Q: The target is a predicted transcriptional regulator from Eubacteriales, possibly just one domain of it: MHLTKSEQQIMEIFWQADHAMAQTEVVKTCVDRKWKERSIFSMLNSLMEKGVLREVGFVRSGKTYARTFEPAMSHAEYLASVIAEQLPAKQLPELIAALMQKVETTPAIQKEMRAALRENAQ

The starting nanobody is: EVQLVESGGGVVQPGGSLRLSCAASGFTFSDYKMAWYRQAAGIERELIASINDEGIIYYVDSVKGRFTISRDNSENTMYLQMNSLRAEDTGLYYCARRNKYYVADYYWGQGTLVTVSS

This is the structural model for those sequences.
């Protein structure tokens, strides 16, 4: 799966949000927008077709309703989907080792990582 | 096993109040964002309110100022205080918890029915 630069900018907004957002809120939130405002509707539809965004409700907008959206994948889920398309499962231990060399983890984070492995094993 | 049990639904007149509860078990309640969804007949389930593990709250516009979400981590319970109820608030109210790792996966309760009759 591949996101365009504009699509990635939009998803970063959704991944940082703590609530469902309407398109007007996405436009207002976007810093250094690299896309035309009028394209937002088609880009949201494209993101839903790609399976990274989903419609979850409605909010009143004047005399009509605006749809609200939230991620269908977390940022981590998205990155994992990109990796899984190109990395055989046998290489996952090597990927994890490489990540631990590049990302500093505290003992608390390492404890959470072990829990994630247990909860998702089998 | 994750379990969510809603209670407090009933029949109420317009302008009335109800308080919903969601009793949670099978997980460390304080670590999770919790939400209320509602489903009116023939309509998709919609988010109403959420409260995350830090106490940050979100409401959809249609209920803001009328509904109050809260949580009691010591009792593993989430609440929804619904005031100034309207006919359009009628529906099944679901307690929801997002999967920790897969944000589109939710654990749902069975729902509690709220009927606002004119």
């Amino acid at each position: 799966m591949h996101l365009t630069k504009s699509e990635q900018q939009i998803m970063e907004i959704f991944w940082q949000a703590d609530h469902a957002m309407a398109q007007t809120e996405v436009v207002k939130t976007c810093v250094d927008r690299k896309w035309k405002e009028r394209s937002i509707f088609s880009m949201l539809n494209s993101l839903m077709e790609k399976g990274v965004l989903r419609e979850v409700g409605f909010v009143r907008s004047g005399k009509t309703y605006a749809r609200t959206f939230e991620p269908a994948m977390s940022h981590a889920e998205y990155l994992a989907s990109v990796i899984a398309e190109q990395l055989p499962a046998k290489q996952l231990p090597e990927l994890i080792a490489a990540l631990m060399q590049k990302v500093e983890t505290t003992p608390a984070i390492q404890k959470e990582m072990r829990a994630a492995l247990r909860e998702n094993a089998q | 096993e994750v379990q969510l049990v809603e209670s407090g639904g009933g029949v109420v007149q317009p302008g009335g109040s109800l308080r919903l509860s969601c009793a949670a078990s099978g997980f460390t309640f304080s670590d999770y964002k919790m939400a209320w969804y509602r489903q009116a007949a023939g309509i998709e389930r919609e988010l109403i309110a959420s409260i995350n593990d830090e106490g940050i709250i979100y409401y959809v516009d249609s209920v803001k100022g009328r509904f109050t979400i809260s949580r009691d981590n010591s009792e593993n319970t989430m609440y929804l205080q619904m005031n100034s109820l309207r006919a359009e608030d009628t529906g099944l109210y679901y307690c929801a918890r997002r999967n920790k790792y897969y944000v589109a996966d939710y654990y749902w309760g069975q729902g509690t029915l709220v009927t606002v009759s004119s």

A: All the structures and binding effects discussed here come from computation, and none is measured.

Q: Numbering sequentially along each chain, what does Y102H do in the binder's CDR3?

A: Tyr102 rests against target Glu77 and hydrogen-bonds to target Asn120. The predicted effect is positive, and this design becomes the incumbent. His102 only grazes those residues, while binder Arg98 gains a hydrogen bond to the backbone of target Pro71. The benefit may come from the loop resettling.

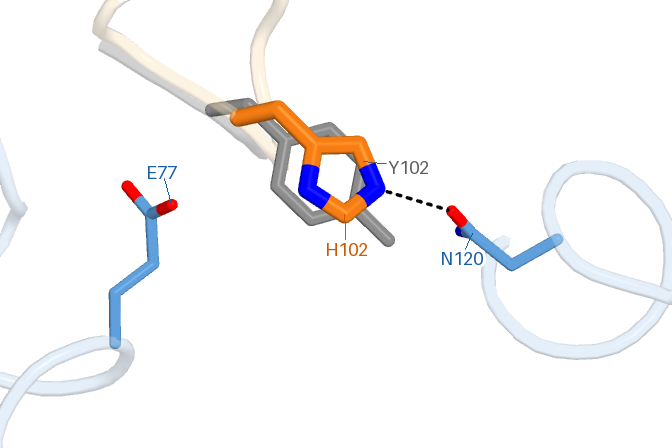
Y102H beside target Glu77 and Asn120, with the old side chain gray, the new one orange and target residues blue. In every panel, a dashed line is a polar contact in that particular model; the text follows the consensus of the predictions, so the two can differ.

Q: What about H102F+V103F?

A: His102 has only those glancing contacts, while Val103 lies against target Met73 and Ser74, its backbone hydrogen-bonded to Glu77. The pair is expected to help and is carried forward. Phe102 sits against target Glu77 and Asn120, and Phe103 keeps valine's contacts and adds Ala72. Elsewhere, packing grows at target Ala20, Val56 and Val59 but lapses at Glu119, and binder Arg98 lets go of Glu70 and Pro71. The rings probably cover the surface more fully, though neither can be credited alone.

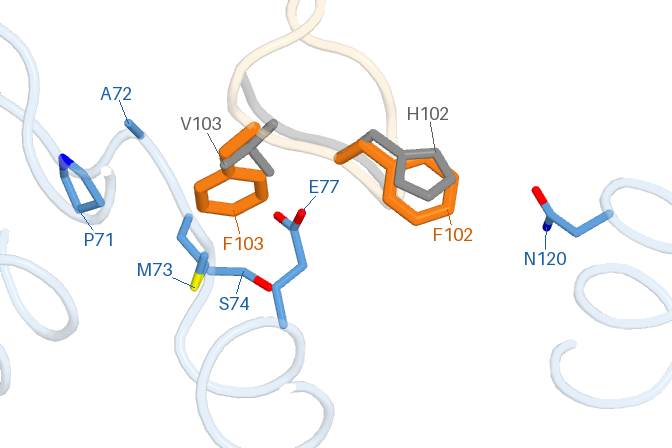
H102F+V103F with target Ala72, Met73, Ser74, Glu77 and Asn120.

Q: And R98L, also in CDR3?

A: Arg98 has no lasting target contact in the incumbent. The predicted effect is strongly negative, and no reliable binding pose emerges. Direct contacts don't explain this.

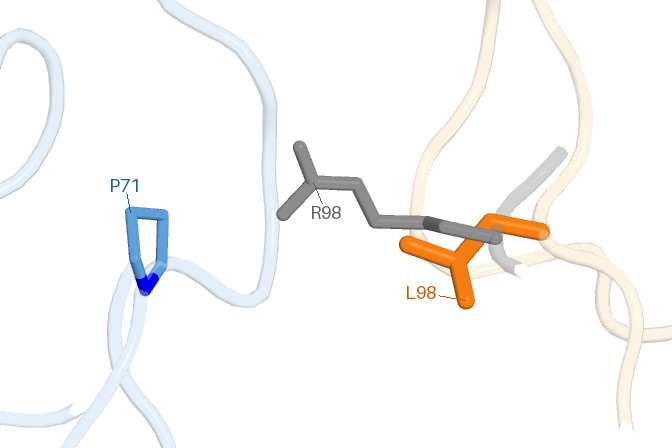
R98L near target Pro71.

Q: How does Y58H fare in CDR2?

A: Tyr58 lies across target His19 and Ala20 and hydrogen-bonds to the Ala20 backbone. The substitution is expected to hurt. His58 retains only His19, although binder Tyr37 gains a hydrogen bond to target Arg54. The smaller ring apparently cannot reach Ala20.

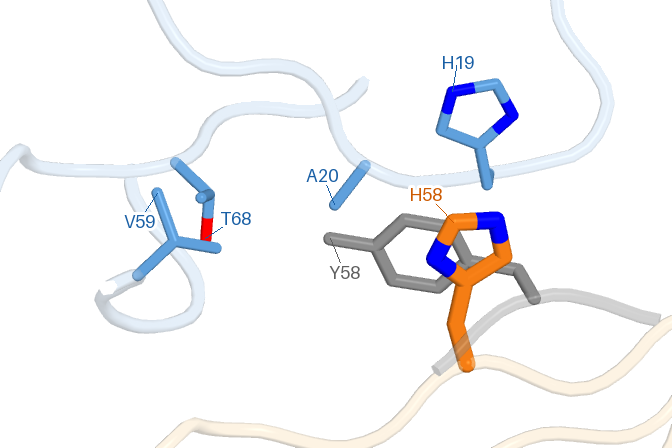
Y58H with target His19, Ala20, Val59 and Thr68.

Q: What happens with F103K?

A: Phe103 covers target Ala72, Met73 and Ser74, and its backbone bonds to Glu77. A large negative effect is predicted, with no dependable placement of the binder. A flexible, charged chain is probably a poor replacement for a ring on this uncharged stretch.

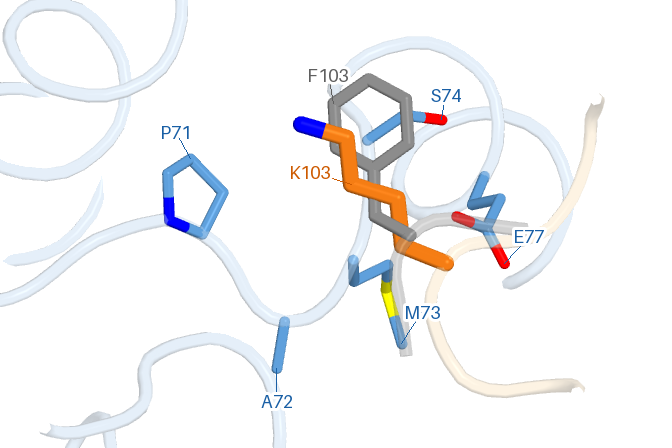
F103K beside target Pro71 through Ser74 and Glu77.

Q: And F103P?

A: The same packing and backbone bond are involved. Proline is expected to hurt badly, leaving the pose uncertain. It has no backbone amide hydrogen to donate and restricts the loop's shape, and either could compound the loss of the aromatic ring.

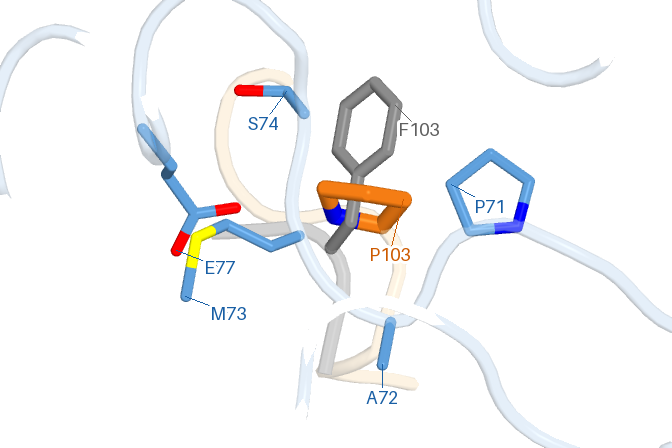
F103P beside target Pro71 through Ser74 and Glu77.

Q: What does Y58L+Y101N do?

A: Tyr58 holds target His19 and Ala20, while Tyr101 in CDR3 touches Ala116 and hydrogen-bonds to Glu119 on a target helix. The predicted effect is sharply negative, and no convincing complex forms. Both replacements may be too short for those contacts, but their effects can't be separated.

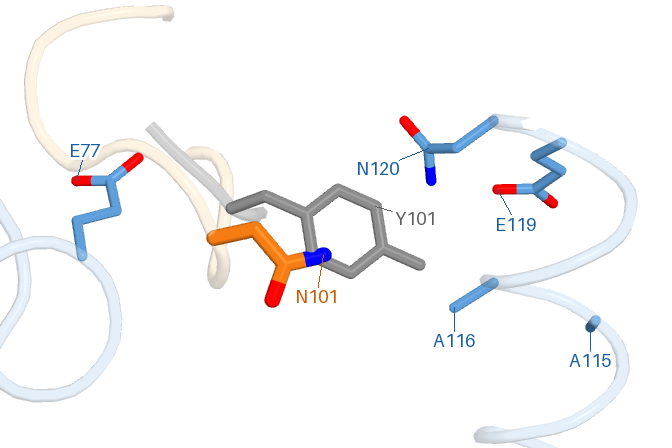
Y101N with target Glu77, Ala115, Ala116, Glu119 and Asn120.

Q: What about Y58T alone?

A: Again, the tyrosine spans target His19 and Ala20, bonding to the latter's backbone. The predicted effect is negative. Threonine, like histidine, keeps only His19, which supports the idea that reach matters here.

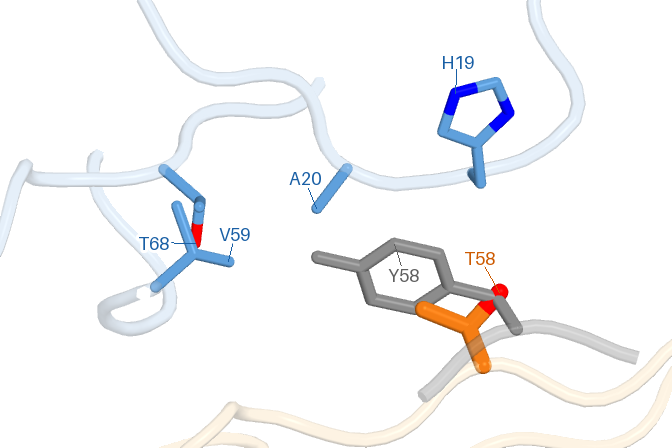
Y58T with target His19, Ala20, Val59 and Thr68.

Q: How does K33Y+Y58V turn out?

A: Lys33 in CDR1 hydrogen-bonds to the backbone of target Asp18, next to Tyr58's partners His19 and Ala20. Together the substitutions are expected to hurt greatly, and the binder finds no clear position. Disturbing two holds on one target loop is a plausible cause, with the share of each unknown.

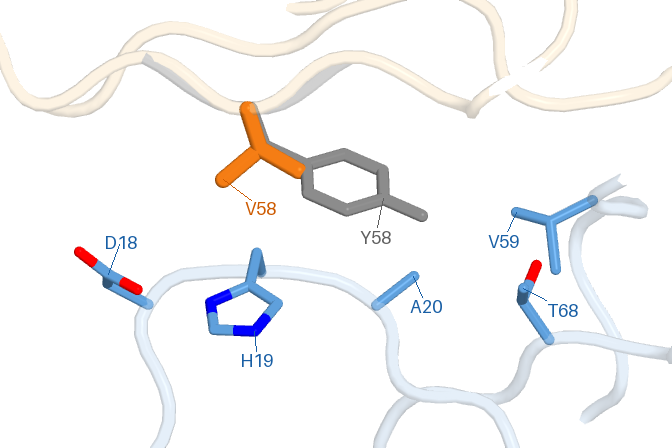
Y58V, laid onto the earlier design's pose, with target Asp18, His19 and Ala20.

Q: And K33R+Y101R?

A: Lys33 bonds to target Asp18, and Tyr101 meets target Ala116 and Glu119. The prediction is strongly negative, with no trustworthy pose. Positive charge near acidic residues seems insufficient in itself, though either substitution could be responsible.

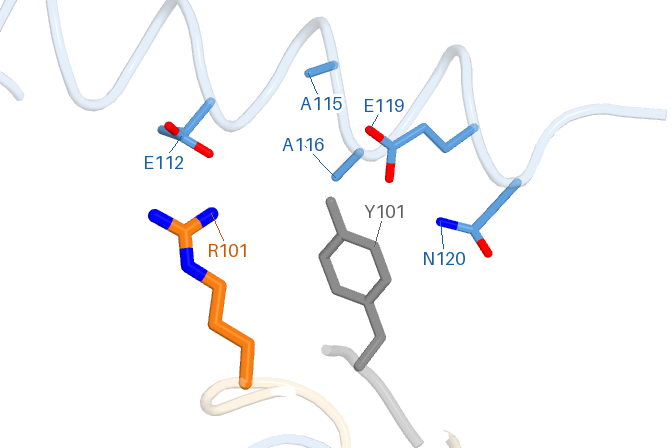
Y101R, laid onto the earlier design's pose, with target Glu112, Ala116, Glu119 and Asn120.

Q: What does F29V do in CDR1?

A: Phe29 makes no persistent contact with the target. The predicted effect is strongly positive, so Val29 joins Phe102 and Phe103 in the incumbent. Valine has no steady contact either, but binder Lys33 gains salt bridges to target Asp18 and Glu70, and framework Tyr37 hydrogen-bonds to target Arg54. The smaller residue may let CDR1 shift and position the lysine better.

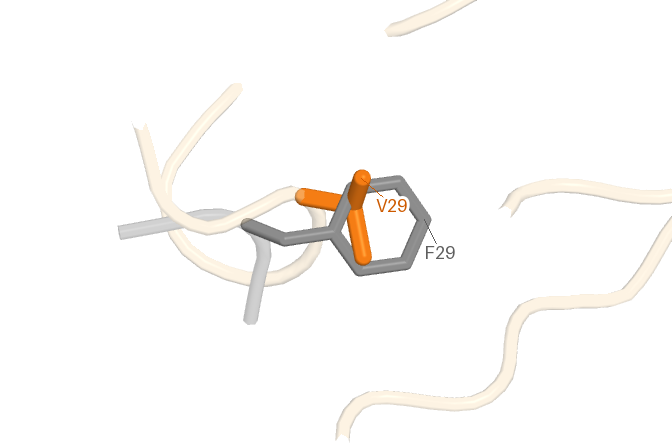
F29V, with no target residue close enough to be drawn.

Q: What about N52F in CDR2?

A: Asn52 hydrogen-bonds to target Asp18 in the incumbent. Replacing it is expected to hurt severely. Phe52 leans on Asp18, and binder Lys33 loses both its hydrogen bond and its salt bridge to that residue. Binder Asp53 no longer sits close to Asp18's like charge, but that relief apparently cannot offset a nonpolar ring crowding a polar network.

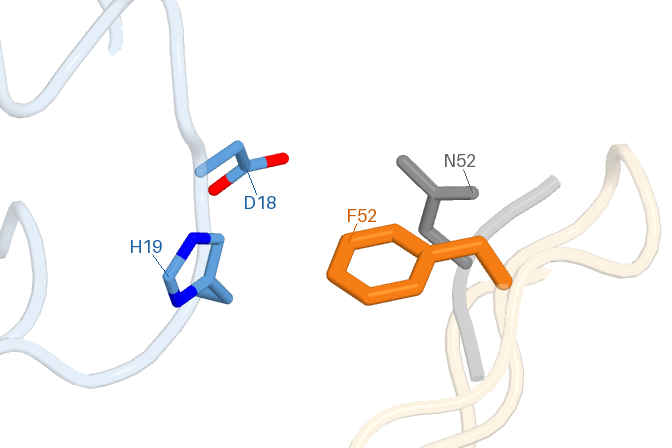
N52F beside target Asp18 and His19.

Q: How does K33E fare?

A: Lys33 now pairs with target Asp18 and Glu70 and still bonds to the Asp18 backbone. The predicted effect is heavily negative, and the pose becomes unreliable. Reversing the charge probably turns two attractions into repulsions.

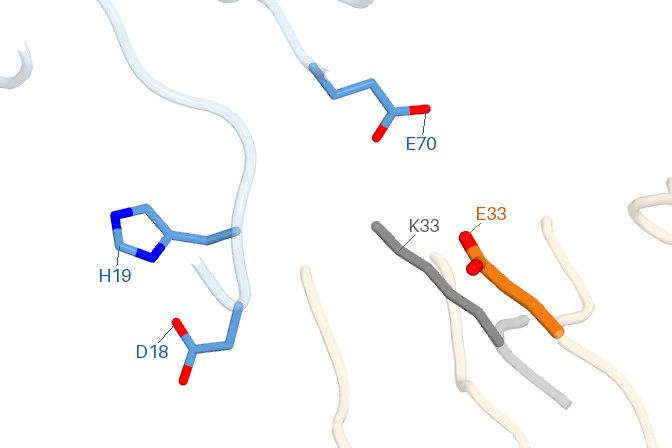
K33E with target Asp18, His19 and Glu70.

Q: And F103I?

A: In this incumbent, Phe103 touches target Met73 and Ser74 and has its backbone bond to Glu77. Isoleucine is expected to hurt a great deal. It keeps those contacts and even adds Pro71 and Ala72, but binder Lys33 loses its Asp18 backbone bond and Glu70 salt bridge, and binder Tyr37 releases Arg54. The different shape may shift the whole nanobody, trading distant polar contacts for local packing.

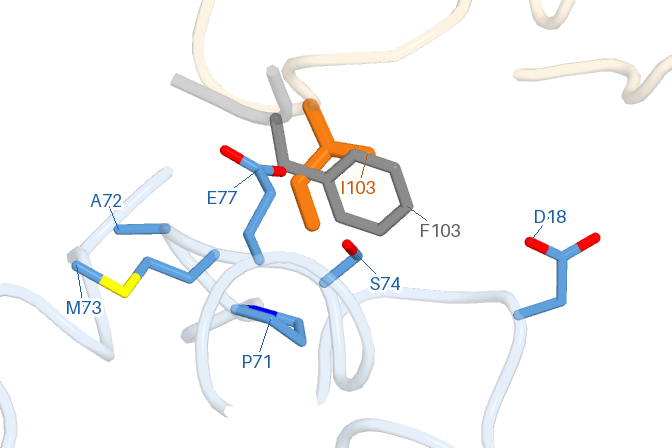
F103I with target Asp18, Pro71 through Ser74, and Glu77.

Q: What happens with Y106E in CDR3?

A: Tyr106 rests against target Arg54 and hydrogen-bonds to both it and Glu70. A large negative effect is predicted, without a well-defined complex. Glutamate could in principle pair with Arg54, but it gives up the ring and likely repels Glu70.

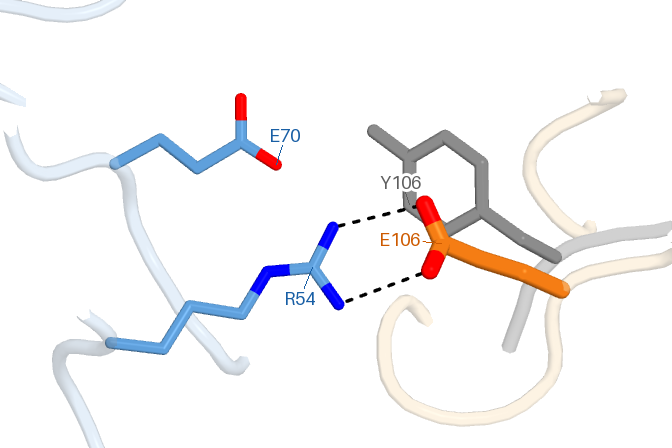
Y106E beside target Arg54 and Glu70.

Q: What does R98Y do?

A: Arg98 forms a salt bridge with target Asp18 in the incumbent. The substitution is expected to hurt badly. Tyr98 touches and hydrogen-bonds to target Glu70, but binder Lys33 loses both links to Asp18, and binder Tyr37 loses Arg54. Taken with the leucine result, this suggests that arginine's charge or shape supports the surrounding network.

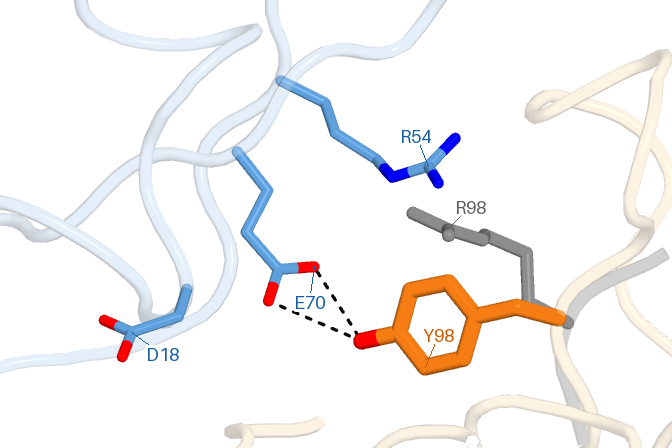
R98Y with target Asp18, Arg54 and Glu70.

Q: Which design is best overall?

A: F29V+H102F+V103F, counting the steps carried forward after Y102H, amounts to F29V+Y102F+V103F from the start. That design is predicted to bind far better than the starting one, with a confidently modelled interface: EVQLVESGGGVVQPGGSLRLSCAASGFTVSDYKMAWYRQAAGIERELIASINDEGIIYYVDSVKGRFTISRDNSENTMYLQMNSLRAEDTGLYYCARRNKYFFADYYWGQGTLVTVSS

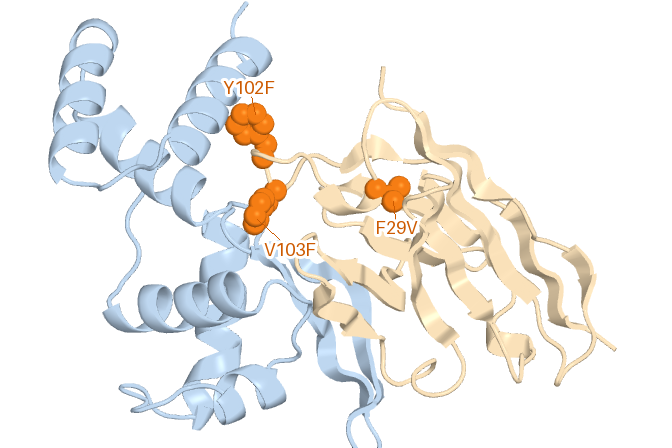
The final complex, with the target pale blue, the binder pale orange and side chains that differ from the start as orange spheres.

Q: So what does this target want from a binder?

A: The predictions favor a positively charged, polar network around target Asp18 and Glu70, supplied by binder Lys33, Arg98 and Asn52, with binder Tyr106 and Tyr37 engaging target Arg54. A small valine at binder position 29 appears to support this indirectly.

They also favor aromatic side chains on the binder: Tyr58 reaching target His19 and Ala20, Tyr101 at Ala116 and Glu119, and Phe103 on Met73 and Ser74. Position 102 seems more tolerant, with phenylalanine meeting Glu77 and Asn120 in the best design.

They disfavor acidic residues at binder positions 33 and 106, a bulky nonpolar ring at 52, shorter side chains at 58, leucine or tyrosine at 98, and lysine, proline or isoleucine at 103. Extra local packing is not expected to pay when it disrupts the charged network.